# Editing a nanobody against ComK

The target was the competence protein ComK from Bacillaceae, or possibly one domain of it.

Target sequence: MRERENPITMNTMAIYPAYHERYQSVILNQTGDHVFSKRSVKDLLDDVCMRNGASYDGRVKAVKHVLPYFRKTPVIISEDPYILAFPTMSPQHYECTWLFCSHIENFTHSNGKTFVHFKNGSMLEVSCSVRVLRTQMERASATLTYFSSYDADLPPSIEKMPGPAIYSSMLPFNPEDPPPIQI

Starting nanobody (VHH): QVQLQESGGGLVQAGGSLRLSCAASGRTSSLVAMGWFRQAPGKEREFVAAVRLRIGFFYYADSVKGRFTISRDNAKNTVFLQMNSLKPEDTAVYYCAGADFINSISVKEEYNYWGKGTQVTVSS

The site lay across several strands and their adjoining loops. It offered hydrophobic side chains such as the target's Leu28, Phe36, Phe115 and Leu124, along with backbone groups available for hydrogen bonding. The nanobody approached mainly through its CDR2 and CDR3 loops. Numbering runs sequentially along each chain and follows no antibody scheme.

All structures and binding changes here were computed, and none was observed experimentally. Each mutant was compared with the parent sequence, meaning the best design up to that point.

## 1. F57A and S104A

In the binder's CDR2, Phe57 rested against the target's Met13, Leu28, His34, Ser122 and Leu124, while Ser104 in CDR3 hydrogen-bonded to the target's Asp33. The double mutant was predicted to be a much weaker binder than the parent sequence and was dropped. It could not be placed reliably on the target. Losing a well-surrounded ring probably mattered, though a hydroxyl was removed too.

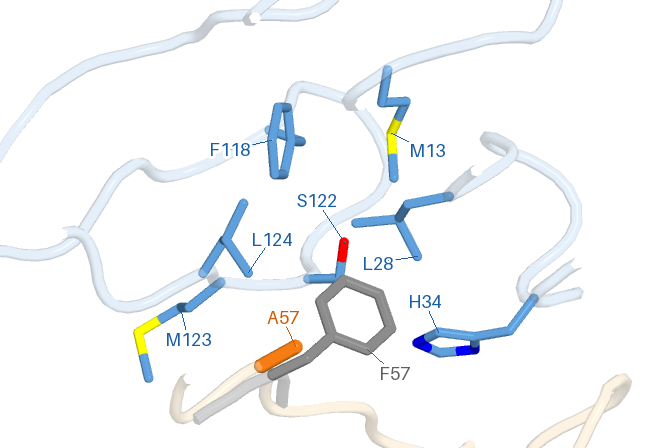
F57A near the target's Met13, Leu28 and Leu124, with the old side chain gray, the new one orange and target residues blue. Each close-up shows one of several predicted models, with close polar atoms joined by dashes; only those that persist from model to model count as bonds in the text.

## 2. I105H

The binder's Ile105, in CDR3, leaned on the target's His34. For the I105H mutant, predicted affinity fell sharply, and isoleucine stayed. The histidine still touched His34 and added a hydrogen bond to the target's Gly32 backbone. Elsewhere, however, the binder's Phe57 lost Met13, and its Asn103 lost one hydrogen bond to His34. The ring may have gained its bond by unsettling its neighbors.

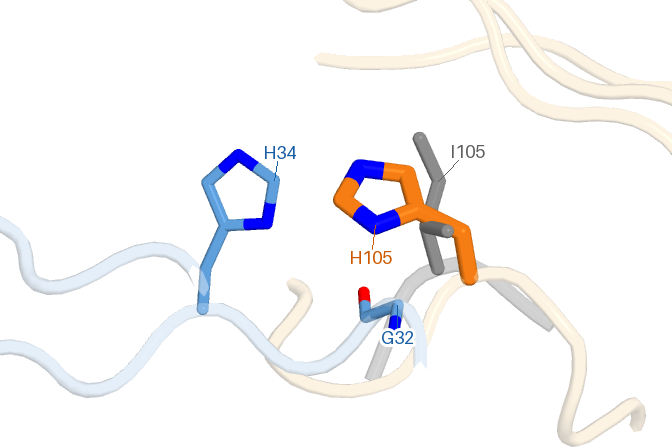
I105H beside the target's Gly32 and His34.

## 3. G56L and F57V

The binder's Gly56 shared a backbone hydrogen bond with the target's Glu125, next to Phe57 and its largely hydrophobic patch. With G56L and F57V in the sequence, computed affinity was far lower, so neither was kept. No dependable bound arrangement emerged. Valine may have underfilled the patch, or leucine may have strained a backbone shape suited to glycine.

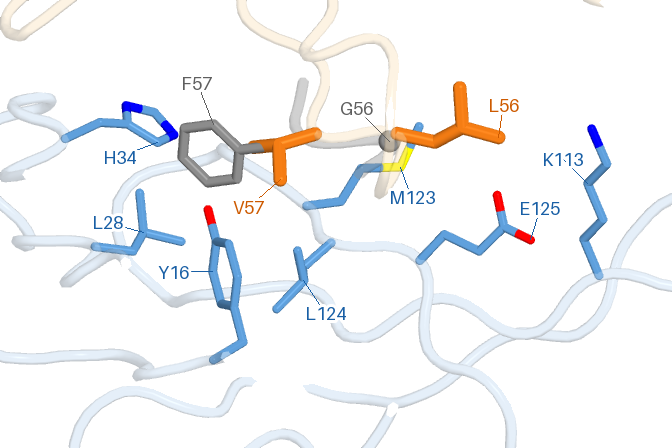
G56L and F57V near the target's Leu28, Leu124 and Glu125.

## 4. G56D and F101W

These edits replaced the binder's Gly56, bonded to Glu125, and its CDR3 residue Phe101, which lay against the target's Tyr23 and Phe36. Once both were made, the modelled interaction was severely undermined, and the parent sequence stood. The mutant's position was uncertain. Aspartate could have been repelled by Glu125, or tryptophan could have been too bulky.

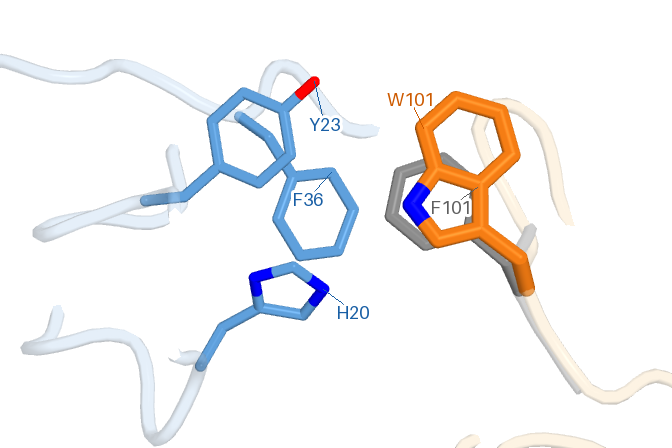
F101W, laid onto the earlier design's pose, near the target's His20, Tyr23 and Phe36.

## 5. R52E and K108P

The binder's Arg52, in CDR2, touched and hydrogen-bonded to the target's His34, whereas Lys108 in CDR3 had no lasting target contact. Together the edits improved predicted binding, and this mutant became the parent sequence.

Glu52 made the same contacts as arginine, and Pro108 stayed clear of the target. The binder's Tyr59 gained packing on Thr31, Ile105 shifted from His34 to Gly32, and Phe101 lost Tyr23. These exchanges did not clearly explain the gain. Glutamate might have suited the histidine better, or proline might have stiffened CDR3.

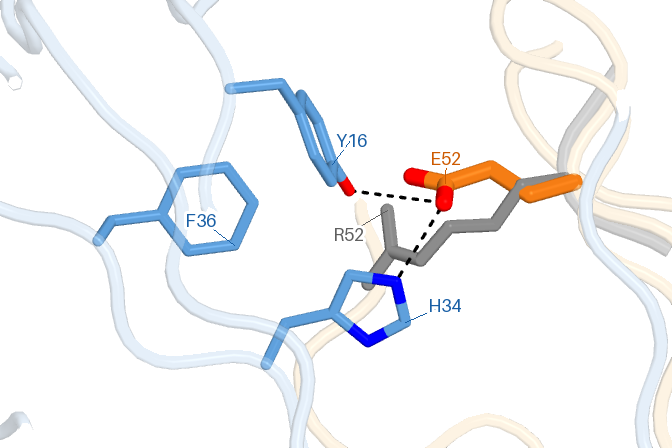
R52E near the target's Tyr16, His34 and Phe36.

## 6. F101M

The binder's Phe101 now lay against the target's Phe36. Incorporating F101M reduced predicted affinity, so phenylalanine was retained. Methionine held no consistent contact with the target. Although hydrophobic, its flexible chain apparently could not replace a flat ring against an aromatic partner.

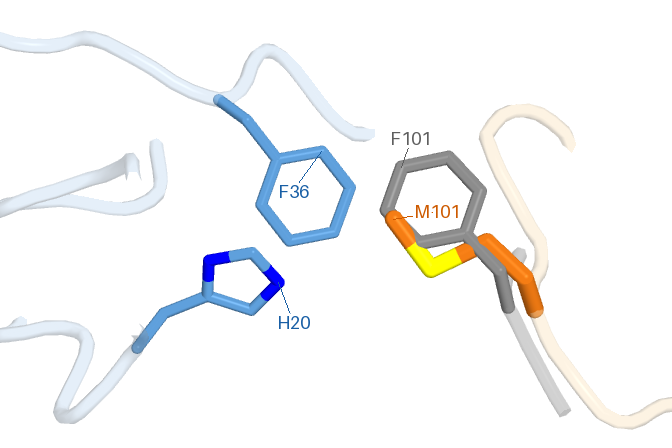
F101M near the target's His20 and Phe36.

## 7. R54Y and I105S

In the parent sequence, CDR2's Arg54 touched the target's Tyr19 and hydrogen-bonded to its backbone. The binder's Ile105 packed against Gly32 and shared a backbone hydrogen bond with it. This mutant was predicted to bind much more weakly and was set aside. Tyr54 made no lasting contact, and Ser105 only grazed Gly32 and His34. Both loops lost a foothold, so either edit could have been responsible.

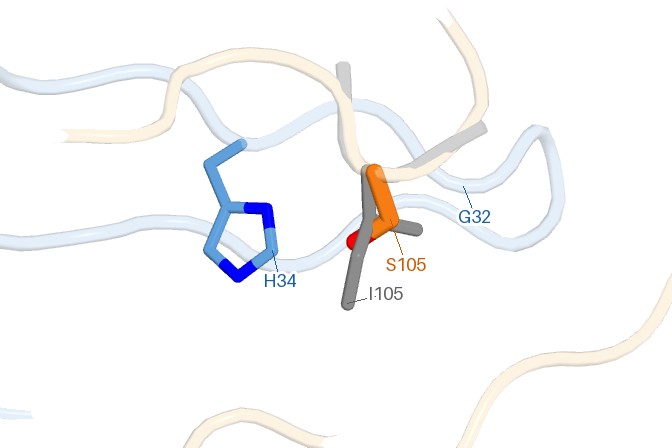
I105S beside the target's Gly32 and His34.

## 8. F57M and Y59I

The binder's Phe57 still covered the patch around Leu28 and Leu124. Nearby, its Tyr59 hydrogen-bonded to the target's Thr31 backbone and touched Thr31, Gly32 and Ser122. For this mutant, computed affinity dropped steeply, and both edits were discarded. No trustworthy complex was obtained. Both replacements were hydrophobic, suggesting that ring shape or the tyrosine hydroxyl mattered beyond greasiness alone.

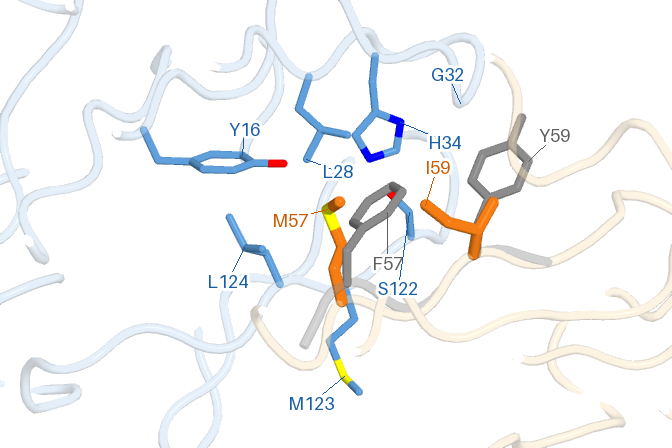
F57M and Y59I, laid onto the earlier design's pose, near the target's Leu28, Gly32 and Leu124.

## 9. F58A

The binder's Phe58, in CDR2, packed against the target's Phe115 and Met123 and shared a backbone hydrogen bond with Met123. With alanine there, predicted affinity was far lower, and the parent sequence was kept. The mutant found no well-defined position. Alanine can still form backbone bonds, so this single edit pointed to the ring's packing as the likely support.

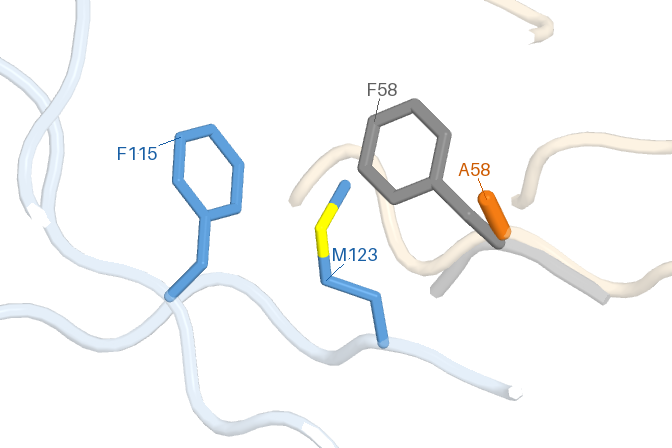
F58A, laid onto the earlier design's pose, beside the target's Phe115 and Met123.

## 10. I55L and G56S

In the starting complex, the binder's Ile55 touched the target's Tyr16 and Leu124, and neighboring Gly56 bonded to the Glu125 backbone. Once I55L and G56S were made, the predicted interaction was badly weakened, and neither went forward. The binding geometry was unresolved. Even modest changes in branching or size may have distorted this part of CDR2.

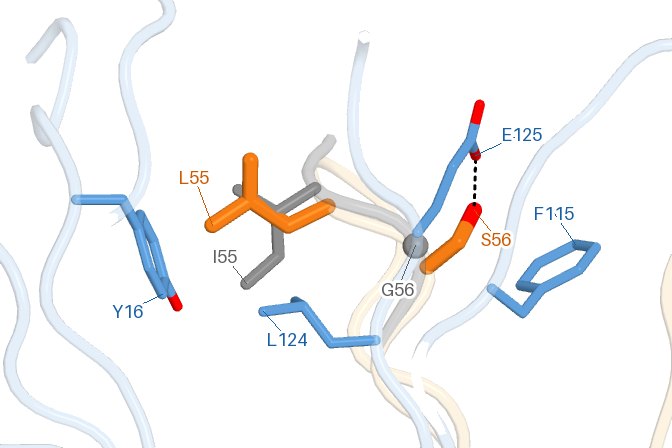
I55L and G56S near the target's Tyr16, Leu124 and Glu125.

## 11. F58I and I105L

The binder's Phe58 sat on Phe115 and Met123, and its Ile105 sat on Gly32. Replacing both greatly impaired modelled binding, leaving the parent sequence unchanged. There was no reliable structure to inspect. As with F58A, removing the ring was a plausible cause, but leucine at 105 could also have contributed.

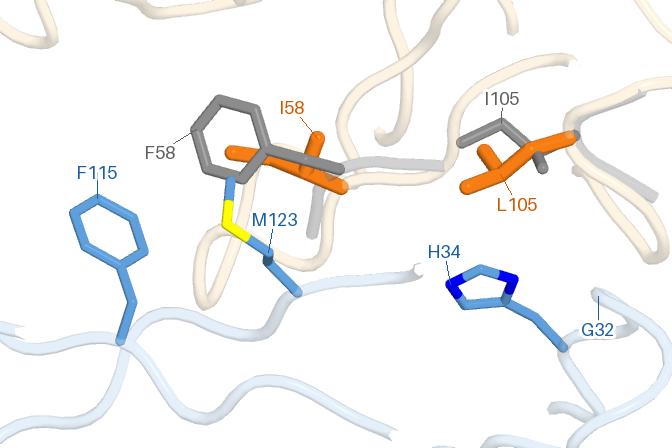
F58I and I105L near the target's Phe115, Met123, Gly32 and His34.

## 12. N103Y

The binder's Asn103, in CDR3, used its backbone to make two hydrogen bonds with the target's His34. Incorporating N103Y boosted predicted affinity, and the edit was carried forward. Tyrosine preserved both bonds and added packing against the target's Phe36, although the binder's Phe57 lost contact with His34. The bonds needed no particular side chain, which probably left this one free to cover more hydrophobic surface.

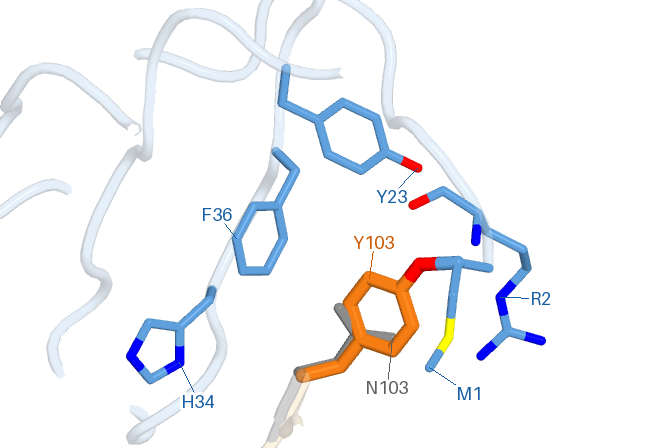
N103Y near the target's Tyr23, His34 and Phe36.

## 13. F101E and Y103N

The binder's Phe101 and Tyr103 both touched the target's Phe36, and Tyr103 also bonded to His34. The mutant was a weaker predicted binder than the parent sequence and was not kept. Glu101 only brushed the target's Arg22, and Asn103 retained just one bond to His34. The binder's Phe57 regained His34 and its Lys65 touched Gly121, but these apparently did not compensate for leaving Phe36 uncovered.

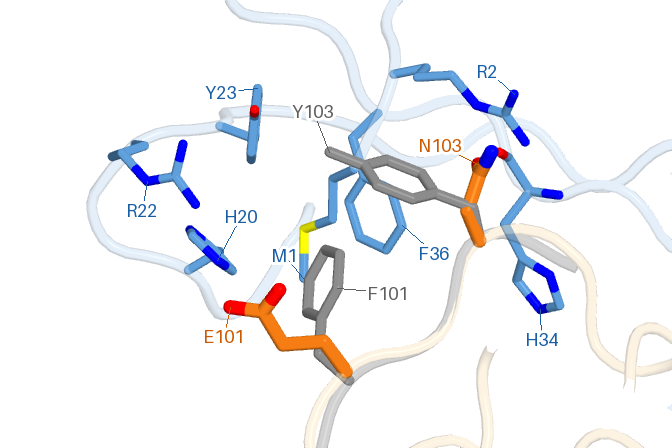
F101E and Y103N near the target's Arg22, His34 and Phe36.

## 14. Y59H and Y103R

The binder's Tyr59 bonded to the Thr31 backbone and touched Thr31 and Gly32, while Tyr103 engaged His34 and Phe36. For this mutant, computed affinity fell, so both tyrosines remained. His59 touched Gly32 and Ser122 but lost Thr31. Arg103 kept the His34 bonds and added one to the target's Tyr23, yet no longer packed on Phe36. Either loss might have outweighed the new bond.

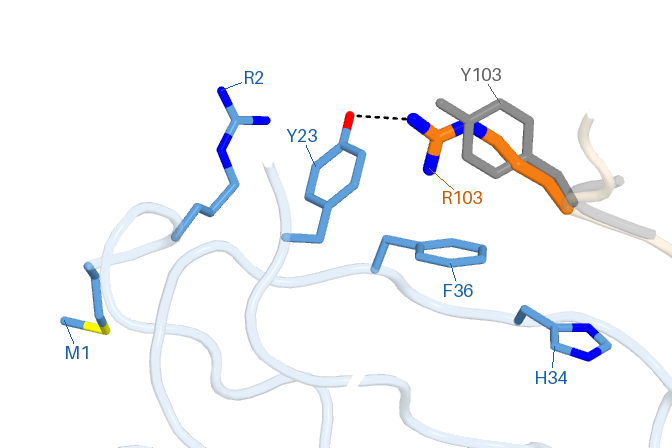
Y103R near the target's Tyr23, His34 and Phe36.

## 15. F58W and Y103K

In this parent sequence, the binder's Phe58 packed on and bonded to Met123 but no longer reached Phe115. Tyr103 still contacted His34 and Phe36. With both edits in place, predicted affinity was higher, and the mutant became the parent sequence.

Trp58 reached Phe115 while preserving the Met123 contacts. Lys103 kept both His34 bonds and the Phe36 packing, presumably through its hydrocarbon stem. The larger ring at 58 was a plausible source of the gain, but neither edit was tested alone.

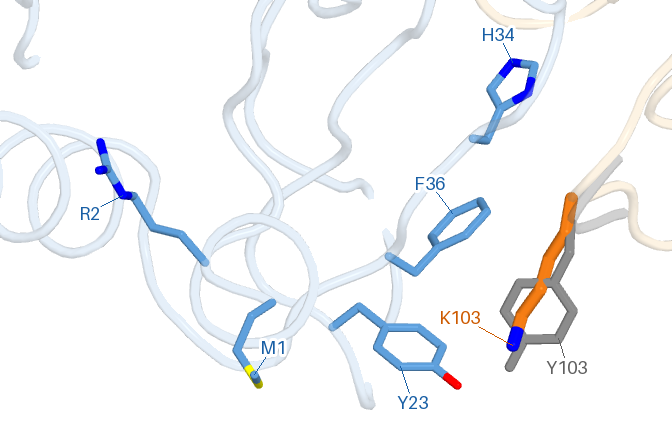
Y103K near the target's Tyr23, His34 and Phe36.

## 16. F57M and Y59N

The binder's Phe57 touched Met13, Leu28, Ser122 and Leu124, and its Tyr59 engaged Thr31 and Gly32. Once these edits were made, the modelled interaction was heavily undermined, and both were dropped. The mutant could not be positioned with confidence. Polar asparagine at 59 fared like isoleucine when paired with F57M, suggesting that at least one of the two rings was needed.

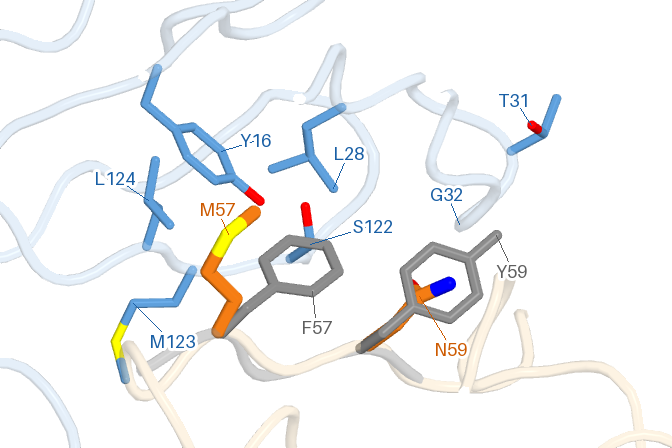
F57M and Y59N, laid onto the earlier design's pose, near the target's Leu28, Thr31 and Leu124.

## The best design and what ComK favored

The best design was mutant 15, carrying R52E, F58W, N103K and K108P relative to the start. It was predicted to bind far better than the starting nanobody, with a confidently modelled interface.

Final sequence: QVQLQESGGGLVQAGGSLRLSCAASGRTSSLVAMGWFRQAPGKEREFVAAVELRIGFWYYADSVKGRFTISRDNAKNTVFLQMNSLKPEDTAVYYCAGADFIKSISVPEEYNYWGKGTQVTVSS

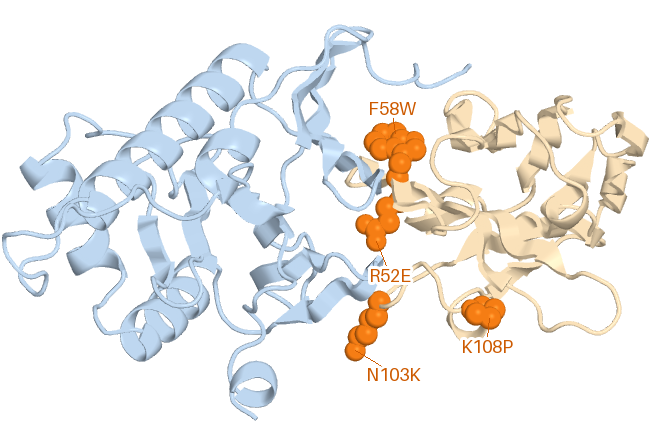
The final complex, with the target pale blue, the binder pale orange and side chains that differ from the start as orange spheres.

The predictions favored backbone hydrogen bonds flanked by close packing. Binder positions 56, 58, 103 and 105 paired with the backbones of the target's Glu125, Met123, His34 and Gly32, respectively.

In CDR2, they favored a large aromatic at 58 over Phe115 and Met123, phenylalanine at 57 against Leu28 and Leu124, and tyrosine at 59 reaching Thr31. Every mutant that replaced Gly56, Phe57 or Tyr59 fared worse, although each carried a second edit. Glu52 beside His34 and Pro108 were supported only as a pair.

In CDR3, they favored covering the target's Phe36 with phenylalanine at 101 and a side chain able to pack from 103, such as tyrosine or, alongside Trp58, lysine. Isoleucine remained the preferred residue at 105. The changes to avoid were shrinking the CDR2 rings, adding a side chain at 56, and giving up established packing for a new polar contact.